The target is a DUF2795 domain-containing protein from Haloferax.

Target sequence: MAARPPQNETSDPDTIEFGIAALSDDVDAADIDYPADAQTIAQALDHVAVPIDAAGNTVTIDEVLEETQKSQFESRRDLLESLHPVFEQFRAKASKSLVARLRSLVPF

Starting nanobody, numbered sequentially along the chain: QVQLVESGGGLVQAGGSLRLSCAASGITSDNNRRAWYRQDPGKQRALVARIFSIITPVYDDSVKGRFTISRDNAKNTVHLQMNSLKPEDTAVYYCNAYERWSDADYWGQGTQVTVSS

Backbone model:
């Protein structure tokens, strides 16, 4: 049996990428010259809205970069390693807020 | 204890200008995001503009080119310059501050902006 990462009971499509995975091709295509400041990176990525979960929540790269508290990044690796925990932070906040709001705002 | 106090709202003719101000106390002025939201009766609050410390400000499409958000960190104050006002800009405007240390959002009491035709 092929080893597949467990999917929770949500049945979300396996082909949808979130956070860093959703952004990695854009970062490569942007051909960023490092070291680069946060504003330059946001512009190079065209201020993209990045999906963070299967519920349809997104966060702009601008908001993610702001939360790193870093004005400059030394490499692709430095950038992606800095962004990863921020995406996890946004996913956690969206999950908490979404549960409360779904019960009052959107029929499912 | 955090307080946000909005001022500068009022009645203005279409095509006119207003400058909203939001003075904050009990929260530091650096490393915090500030924003203006609006609320129409019976609707959810909607982002108008957000100002960051590292990234340039973000605006709702309906106000780009007409509204400008700015901050004065020395006075712990954020402003919204509202130019070329239209009747559809009529709403209650709320100041918002996000404090990273507490991971909390704070809100002012709101200021009424009314644009007459």
């Amino acid at each position: 049996m092929a080893a597949r990462p467990p999917q929770n009971e949500t049945s979300d499509p396996d082909t949808i990428e979130f956070g860093i995975a959703a952004l990695s091709d854009d970062v490569d295509a942007a051909d960023i010259d490092y070291p680069a400041d946060a504003q330059t990176i946001a512009q190079a990525l065209d201020h993209v809205a990045v999906p963070i979960d299967a519920a349809g929540n997104t966060v702009t790269i601008d908001e993610v970069l702001e939360e790193t508290q870093k004005s400059q990044f030394e490499s692709r690796r430095d950038l992606l390693e800095s962004l990863h925990p921020v995406f996890e932070q946004f996913r956690a906040k969206a999950s908490k807020s979404l549960v409360a709001r779904l019960r009052s705002l959107v029929p499912f | 204890q955090v307080q946000l106090v909005e001022s500068g709202g009022g009645l203005v003719q279409a095509g006119g200008s207003l400058r909203l101000s939001c003075a904050a106390s009990g929260i530091t002025s650096d490393n915090n995001r500030r924003a203006w939201y609006r609320q129409d009766p019976g609707k959810q609050r909607a982002l108008v503009a957000r100002i960051f410390s590292i990234i340039t400000p973000v605006y709702d499409d309906s106000v780009k080119g007409r509204f400008t958000i700015s901050r004065d960190n020395a006075k712990n104050t954020v402003h919204l310059q509202m130019n070329s006002l239209k009747p559809e800009d009529t709403a209650v405007y709320y100041c918002n501050a996000y404090e990273r240390w507490s991971d909390a959002d704070y809100w002012g009491q709101g200021t009424q902006v009314t644009v007459s035709s």

Every structure and binding effect described here is a computed prediction rather than a measurement.

The first design tries F52Y + S53Y, both in CDR2, and predicted binding drops. Originally, F52 rests against the target's E66 while S53 hydrogen-bonds to it. With both tyrosines, the model cannot place the nanobody reliably. A large ring may not fit where the small serine sat, but the two mutations can't be judged separately. The starting design stays.

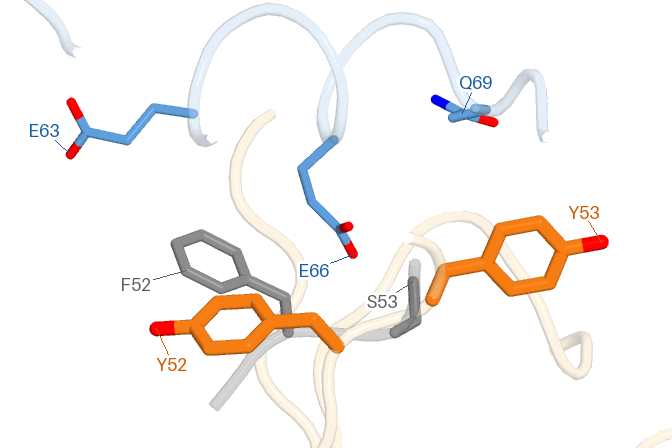
F52Y + S53Y near the target's E63, E66 and Q69, with old side chains in gray, new ones in orange and target residues in blue. Throughout, dashed lines are the polar contacts of just the one model drawn; only those that persist from model to model count as bonds in the text.

Next comes P57G, also in CDR2, and its predicted effect is strongly favorable. The proline makes no lasting contact, whereas the glycine forms a backbone hydrogen bond with the target's Q39. Glycine frees the backbone and restores the NH that proline lacks, which may let the loop settle more closely. The nanobody shifts, its R50 forming a salt bridge with the target's D62 and its I55 reaching the target's A42. This becomes the best design so far.

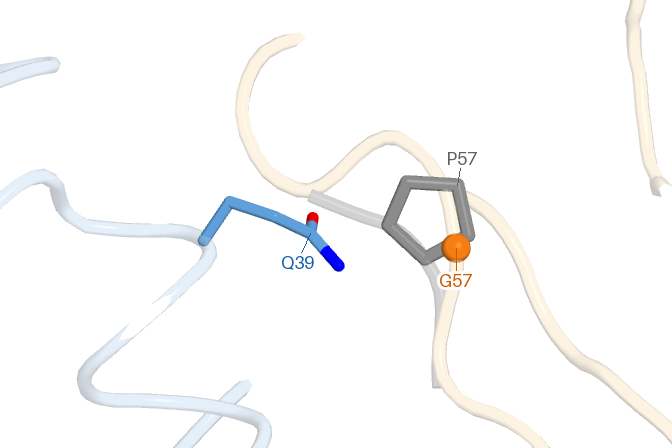
P57G beside the target's Q39, with the old binder laid onto the new pose.

The F52Y + S102G variant shows better predicted binding. Y52 keeps the phenylalanine's contacts with the target's D62, E63 and E66 and adds a hydrogen bond to D62, a natural partner for a hydroxyl. Position 102, in CDR3, has no steady contact before or after. The new bond is a plausible source of the gain, though glycine could help indirectly. Both mutations are carried forward.

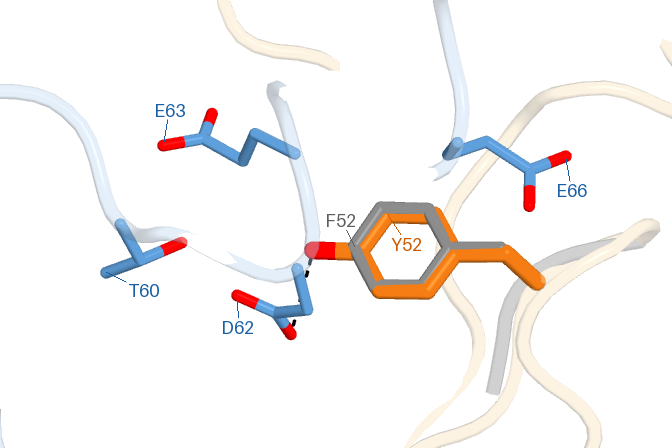
F52Y with the target's T60, D62, E63 and E66.

With I54V, the modelled strength of binding persists. Valine keeps isoleucine's backbone hydrogen bond to the target's E66 and still lies against E66, Q69 and S71, so the missing carbon seems dispensable. With no clear gain, I54 stays.

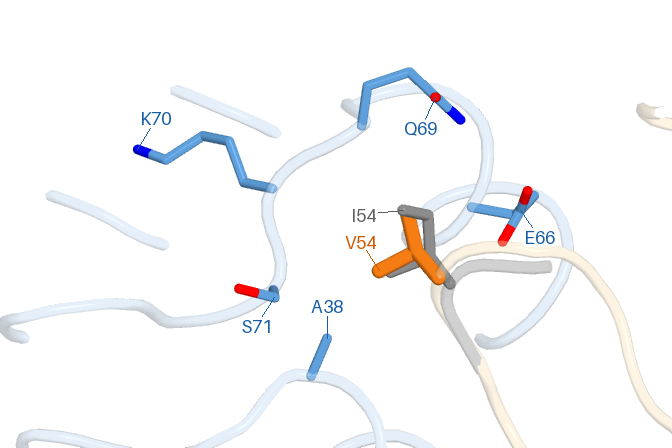
I54V with the target's A38, E66, Q69, K70 and S71.

Try S53N + I55H, and binding falls sharply in the model. Both original residues hydrogen-bond to the target's E66 through their backbones, and I55 also nestles among the target's helical residues A38, A42, D62, L65 and E66. The variant has no dependable docked position. A polar ring probably suits that partly hydrophobic patch poorly, although asparagine may share the blame.

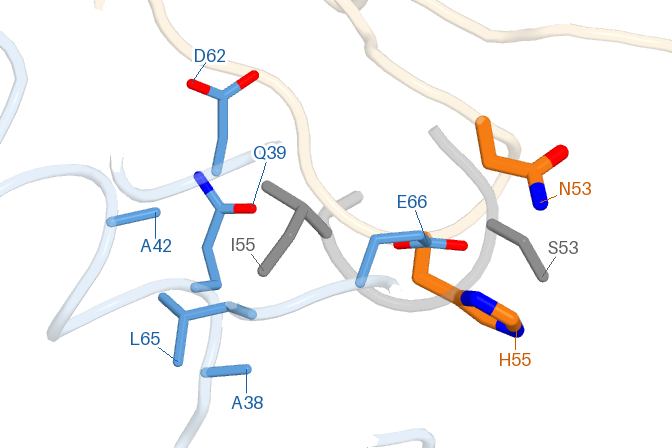
S53N + I55H with the target's A38, Q39, A42, D62, L65 and E66.

For G57E + V58I, the predicted effect is strongly unfavorable. In the best design so far, G57 bonds to the target's Q39, and V58 leans on the target's A42, Q43 and D46. After the mutations, the model finds no convincing arrangement. Valine to isoleucine is a modest step, so replacing the flexible glycine is the likelier culprit, though this pair cannot prove it.

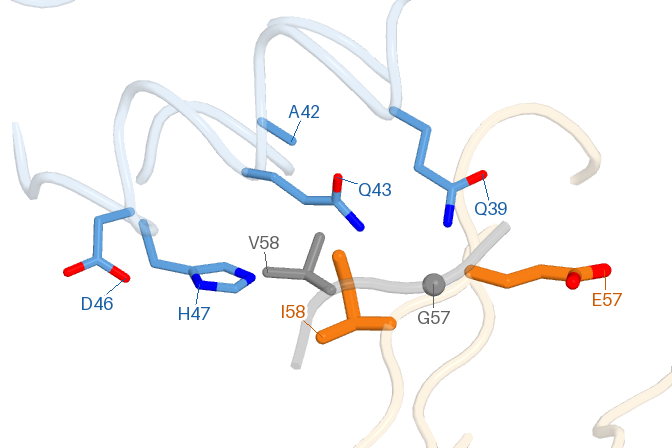
G57E + V58I with the target's Q39, A42, Q43, D46 and H47.

The Y52N + S53Y variant shows much poorer predicted binding. It removes the ring that spans the target's D62, E63 and E66, and puts a bulky one at position 53, whose backbone bonds to E66. Its placement is too uncertain to read new contacts from. Both designs with Y53 so far end this way, hinting at limited room there.

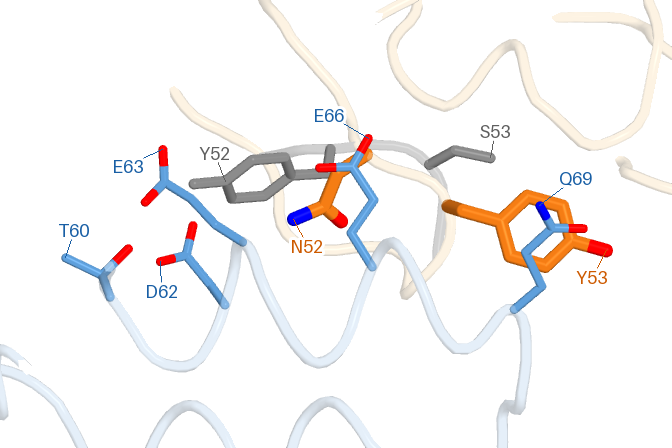
Y52N + S53Y with the target's T60, D62, E63, E66 and Q69.

For Y52R + I54H, the computed strength of binding stays about level. Arginine covers the same acidic target residues as tyrosine and trades the hydrogen bond to D62 for a salt bridge. Histidine keeps the backbone bond to the target's E66 and adds hydrogen bonds to Q39 and the backbone of K70. Meanwhile, the nanobody's I55 loses touch with the target's A42. The extra polar contacts bring no net gain, and neither mutation is kept.

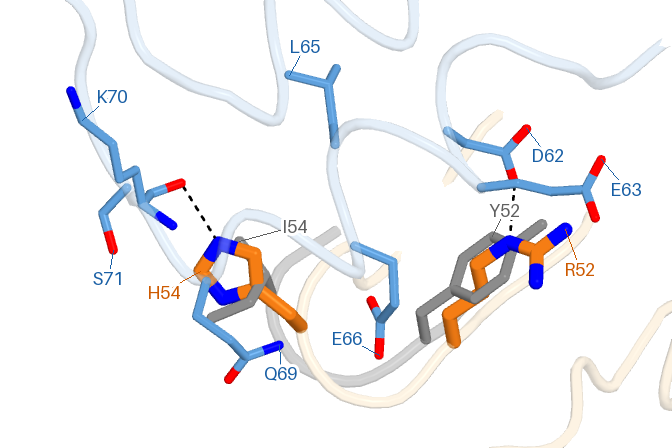
Y52R + I54H with the target's D62, E63, L65, E66, Q69, K70 and S71.

Try I54L + Y98I, and predicted binding drops. Leucine retains isoleucine's contacts and also reaches the target's K70. In CDR3, Y98 only grazes the target's E63, and I98 has no stable partner. Nearby, the nanobody's R100 lets go of the target's T58 and V59 and pairs with E67 instead. That rearrangement could be the cost, but the contacts don't reveal which mutation is responsible.

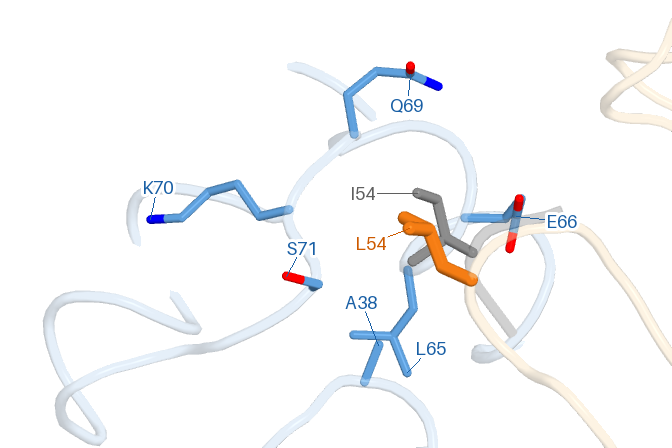
I54L with the target's A38, L65, E66, Q69, K70 and S71.

R50K + I55K has a strongly unfavorable effect in the model. R50, in CDR2, had formed a salt bridge with the target's D62, while I55 filled the patch around the target's A38, A42 and L65. With the two lysines, no trustworthy complex emerges. Lysine keeps the charge at 50 but introduces one at 55, where partial burial would probably be expensive. The shorter reach of K50 may matter too.

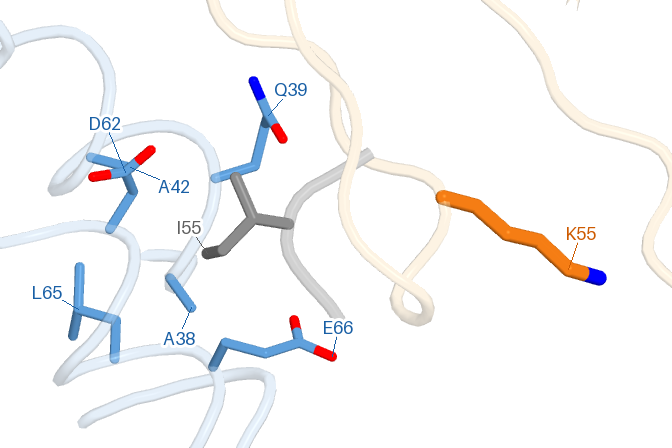
I55K with the target's A38, Q39, A42, D62, L65 and E66, the variant laid onto the earlier design's pose.

The S53T + V58M variant shows better predicted binding. Threonine keeps the backbone bond to the target's E66 and adds a side-chain hydrogen bond to it. Methionine touches the same target residues as valine, A42, Q43 and D46, perhaps fitting them better with its longer, flexible chain. The nanobody's R50 also gains a salt bridge to D46, and its D61 no longer sits close to that like charge. Neither mutation can claim the credit alone, and both join the best design so far.

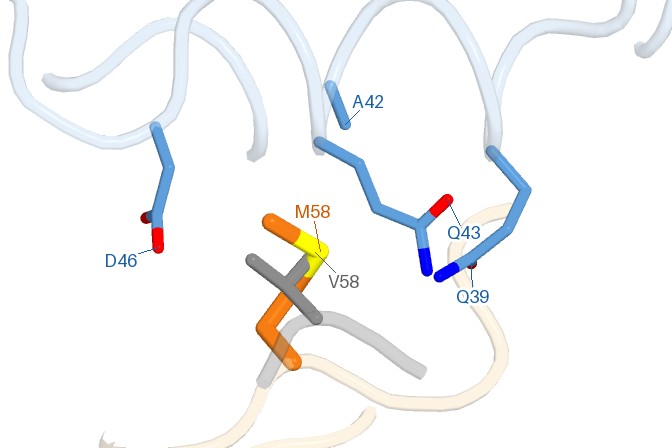
V58M with the target's Q39, A42, Q43 and D46.

With Y52W, the predicted strength of binding is essentially unchanged. Tryptophan covers the target's D62, E63 and E66 and hydrogen-bonds to D62, just as tyrosine does. Either large ring with a hydrogen-bond donor seems able to do this job. Y52 stays.

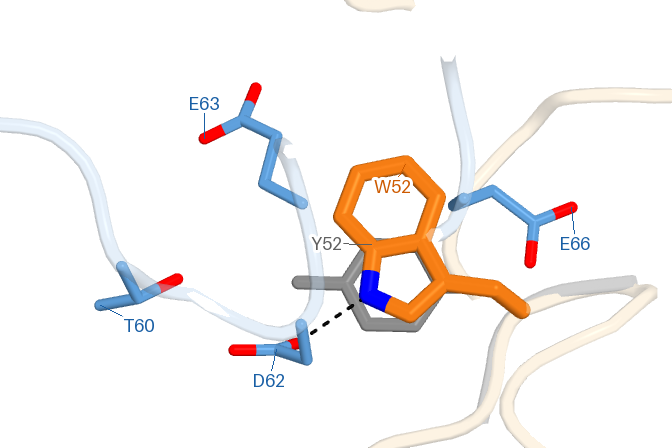
Y52W with the target's T60, D62, E63 and E66.

Try G57R, and modelled binding plunges. The backbone bond to the target's Q39 survives, but the nanobody shifts. Its Y52 loses the hydrogen bond to the target's D62, and its I54 and I55 part from the target's S71 and A38, respectively. Glycine's value therefore seems to go beyond one bond, probably lying in the loop shape it permits.

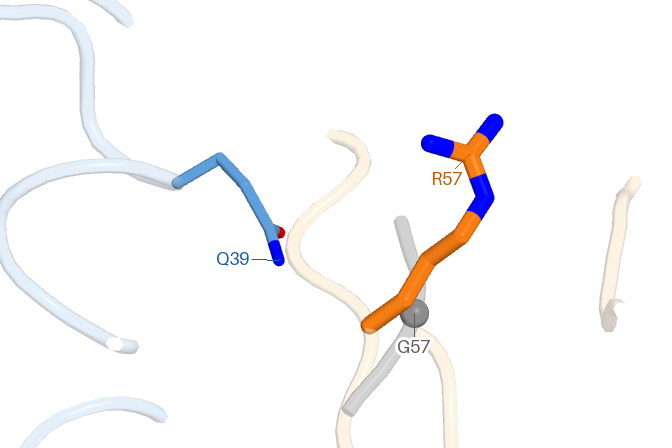
G57R beside the target's Q39.

The computed effect of G57N + D103N is strongly unfavorable. N57 loses glycine's bond to the target's Q39, while position 103, in CDR3, only brushes the target with either residue. The nanobody moves again, breaking the salt bridge between its R50 and the target's D46 and pulling M58 off the target's Q43. This fits a need for glycine at 57, although D103N may contribute.

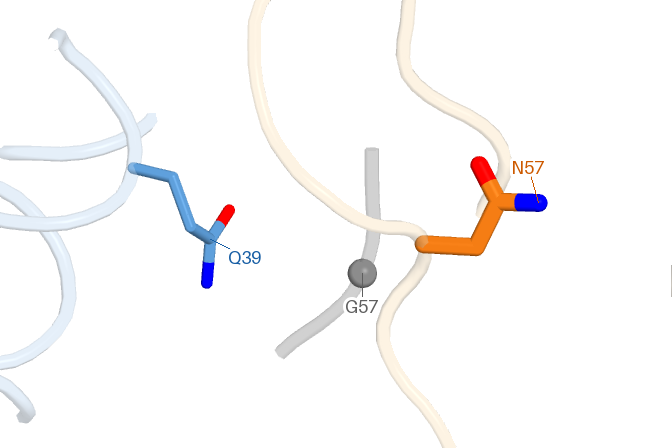
G57N beside the target's Q39.

The I54T variant shows far poorer predicted binding. Threonine keeps the backbone bond to the target's E66 and even adds a side-chain one. But of the snug contacts isoleucine makes with the target's E66, Q69, K70 and S71, only S71 remains. The similarly sized valine was tolerated in an earlier design, so the trouble is probably a hydroxyl that draws the residue toward E66 and leaves this surface uncovered.

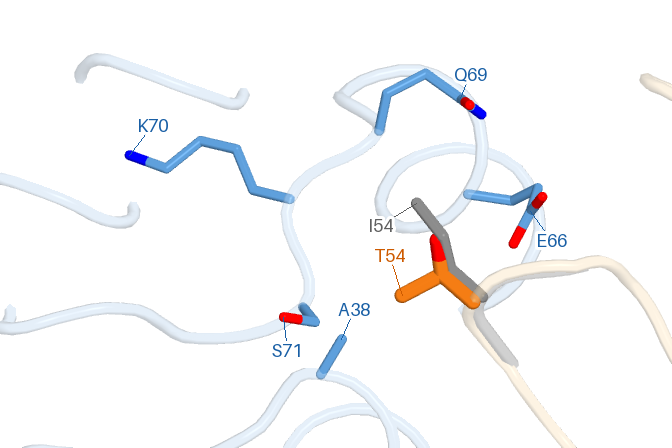
I54T with the target's A38, E66, Q69, K70 and S71.

For Y52N, the expected strength of binding shrinks. Asparagine touches only the target's E66, giving up tyrosine's contact with E63 and its hydrogen bond to D62. It appears too short to span the acidic patch that tyrosine, tryptophan and arginine all cover. The mutation is not kept.

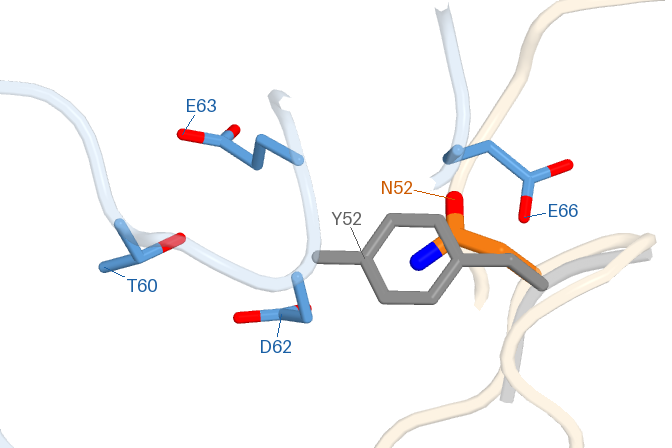
Y52N with the target's T60, D62, E63 and E66.

The best design overall carries F52Y + S53T + P57G + V58M + S102G. It has a confidently modelled interface and is predicted to bind far better than the starting nanobody.

Final sequence: QVQLVESGGGLVQAGGSLRLSCAASGITSDNNRRAWYRQDPGKQRALVARIYTIITGMYDDSVKGRFTISRDNAKNTVHLQMNSLKPEDTAVYYCNAYERWGDADYWGQGTQVTVSS

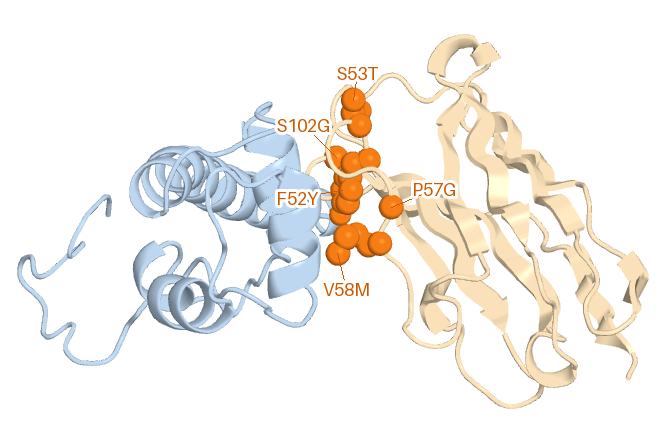
The whole final complex, with the target in pale blue, the binder in pale orange and side chains that differ from the start as orange spheres.

For this target, the predictions favor an interface led by CDR2, with the backbone of binder residues 53 to 55 bonded to the target's E66 and that of 56 and 57 to Q39. The clearest preference is glycine at 57. Position 52 wants a large side chain that spans the target's D62, E63 and E66, such as tyrosine or tryptophan, and position 54 does well with isoleucine or valine.

Paired mutations give softer support to a small hydroxyl-bearing residue at 53, isoleucine at 55, methionine at 58, and arginine at 50 facing the target's D46 and D62. In CDR3, R100 holds the target's T58, V59 and E63, and W101 lies against F90, K93 and A94, though neither was varied.

The predictions argue against replacing G57, shortening 52 to asparagine or putting threonine at 54, and more tentatively against bulk at 53 or polar and charged residues at 55. They favor preserving the loop's shape and close fit over adding hydrogen bonds at their expense.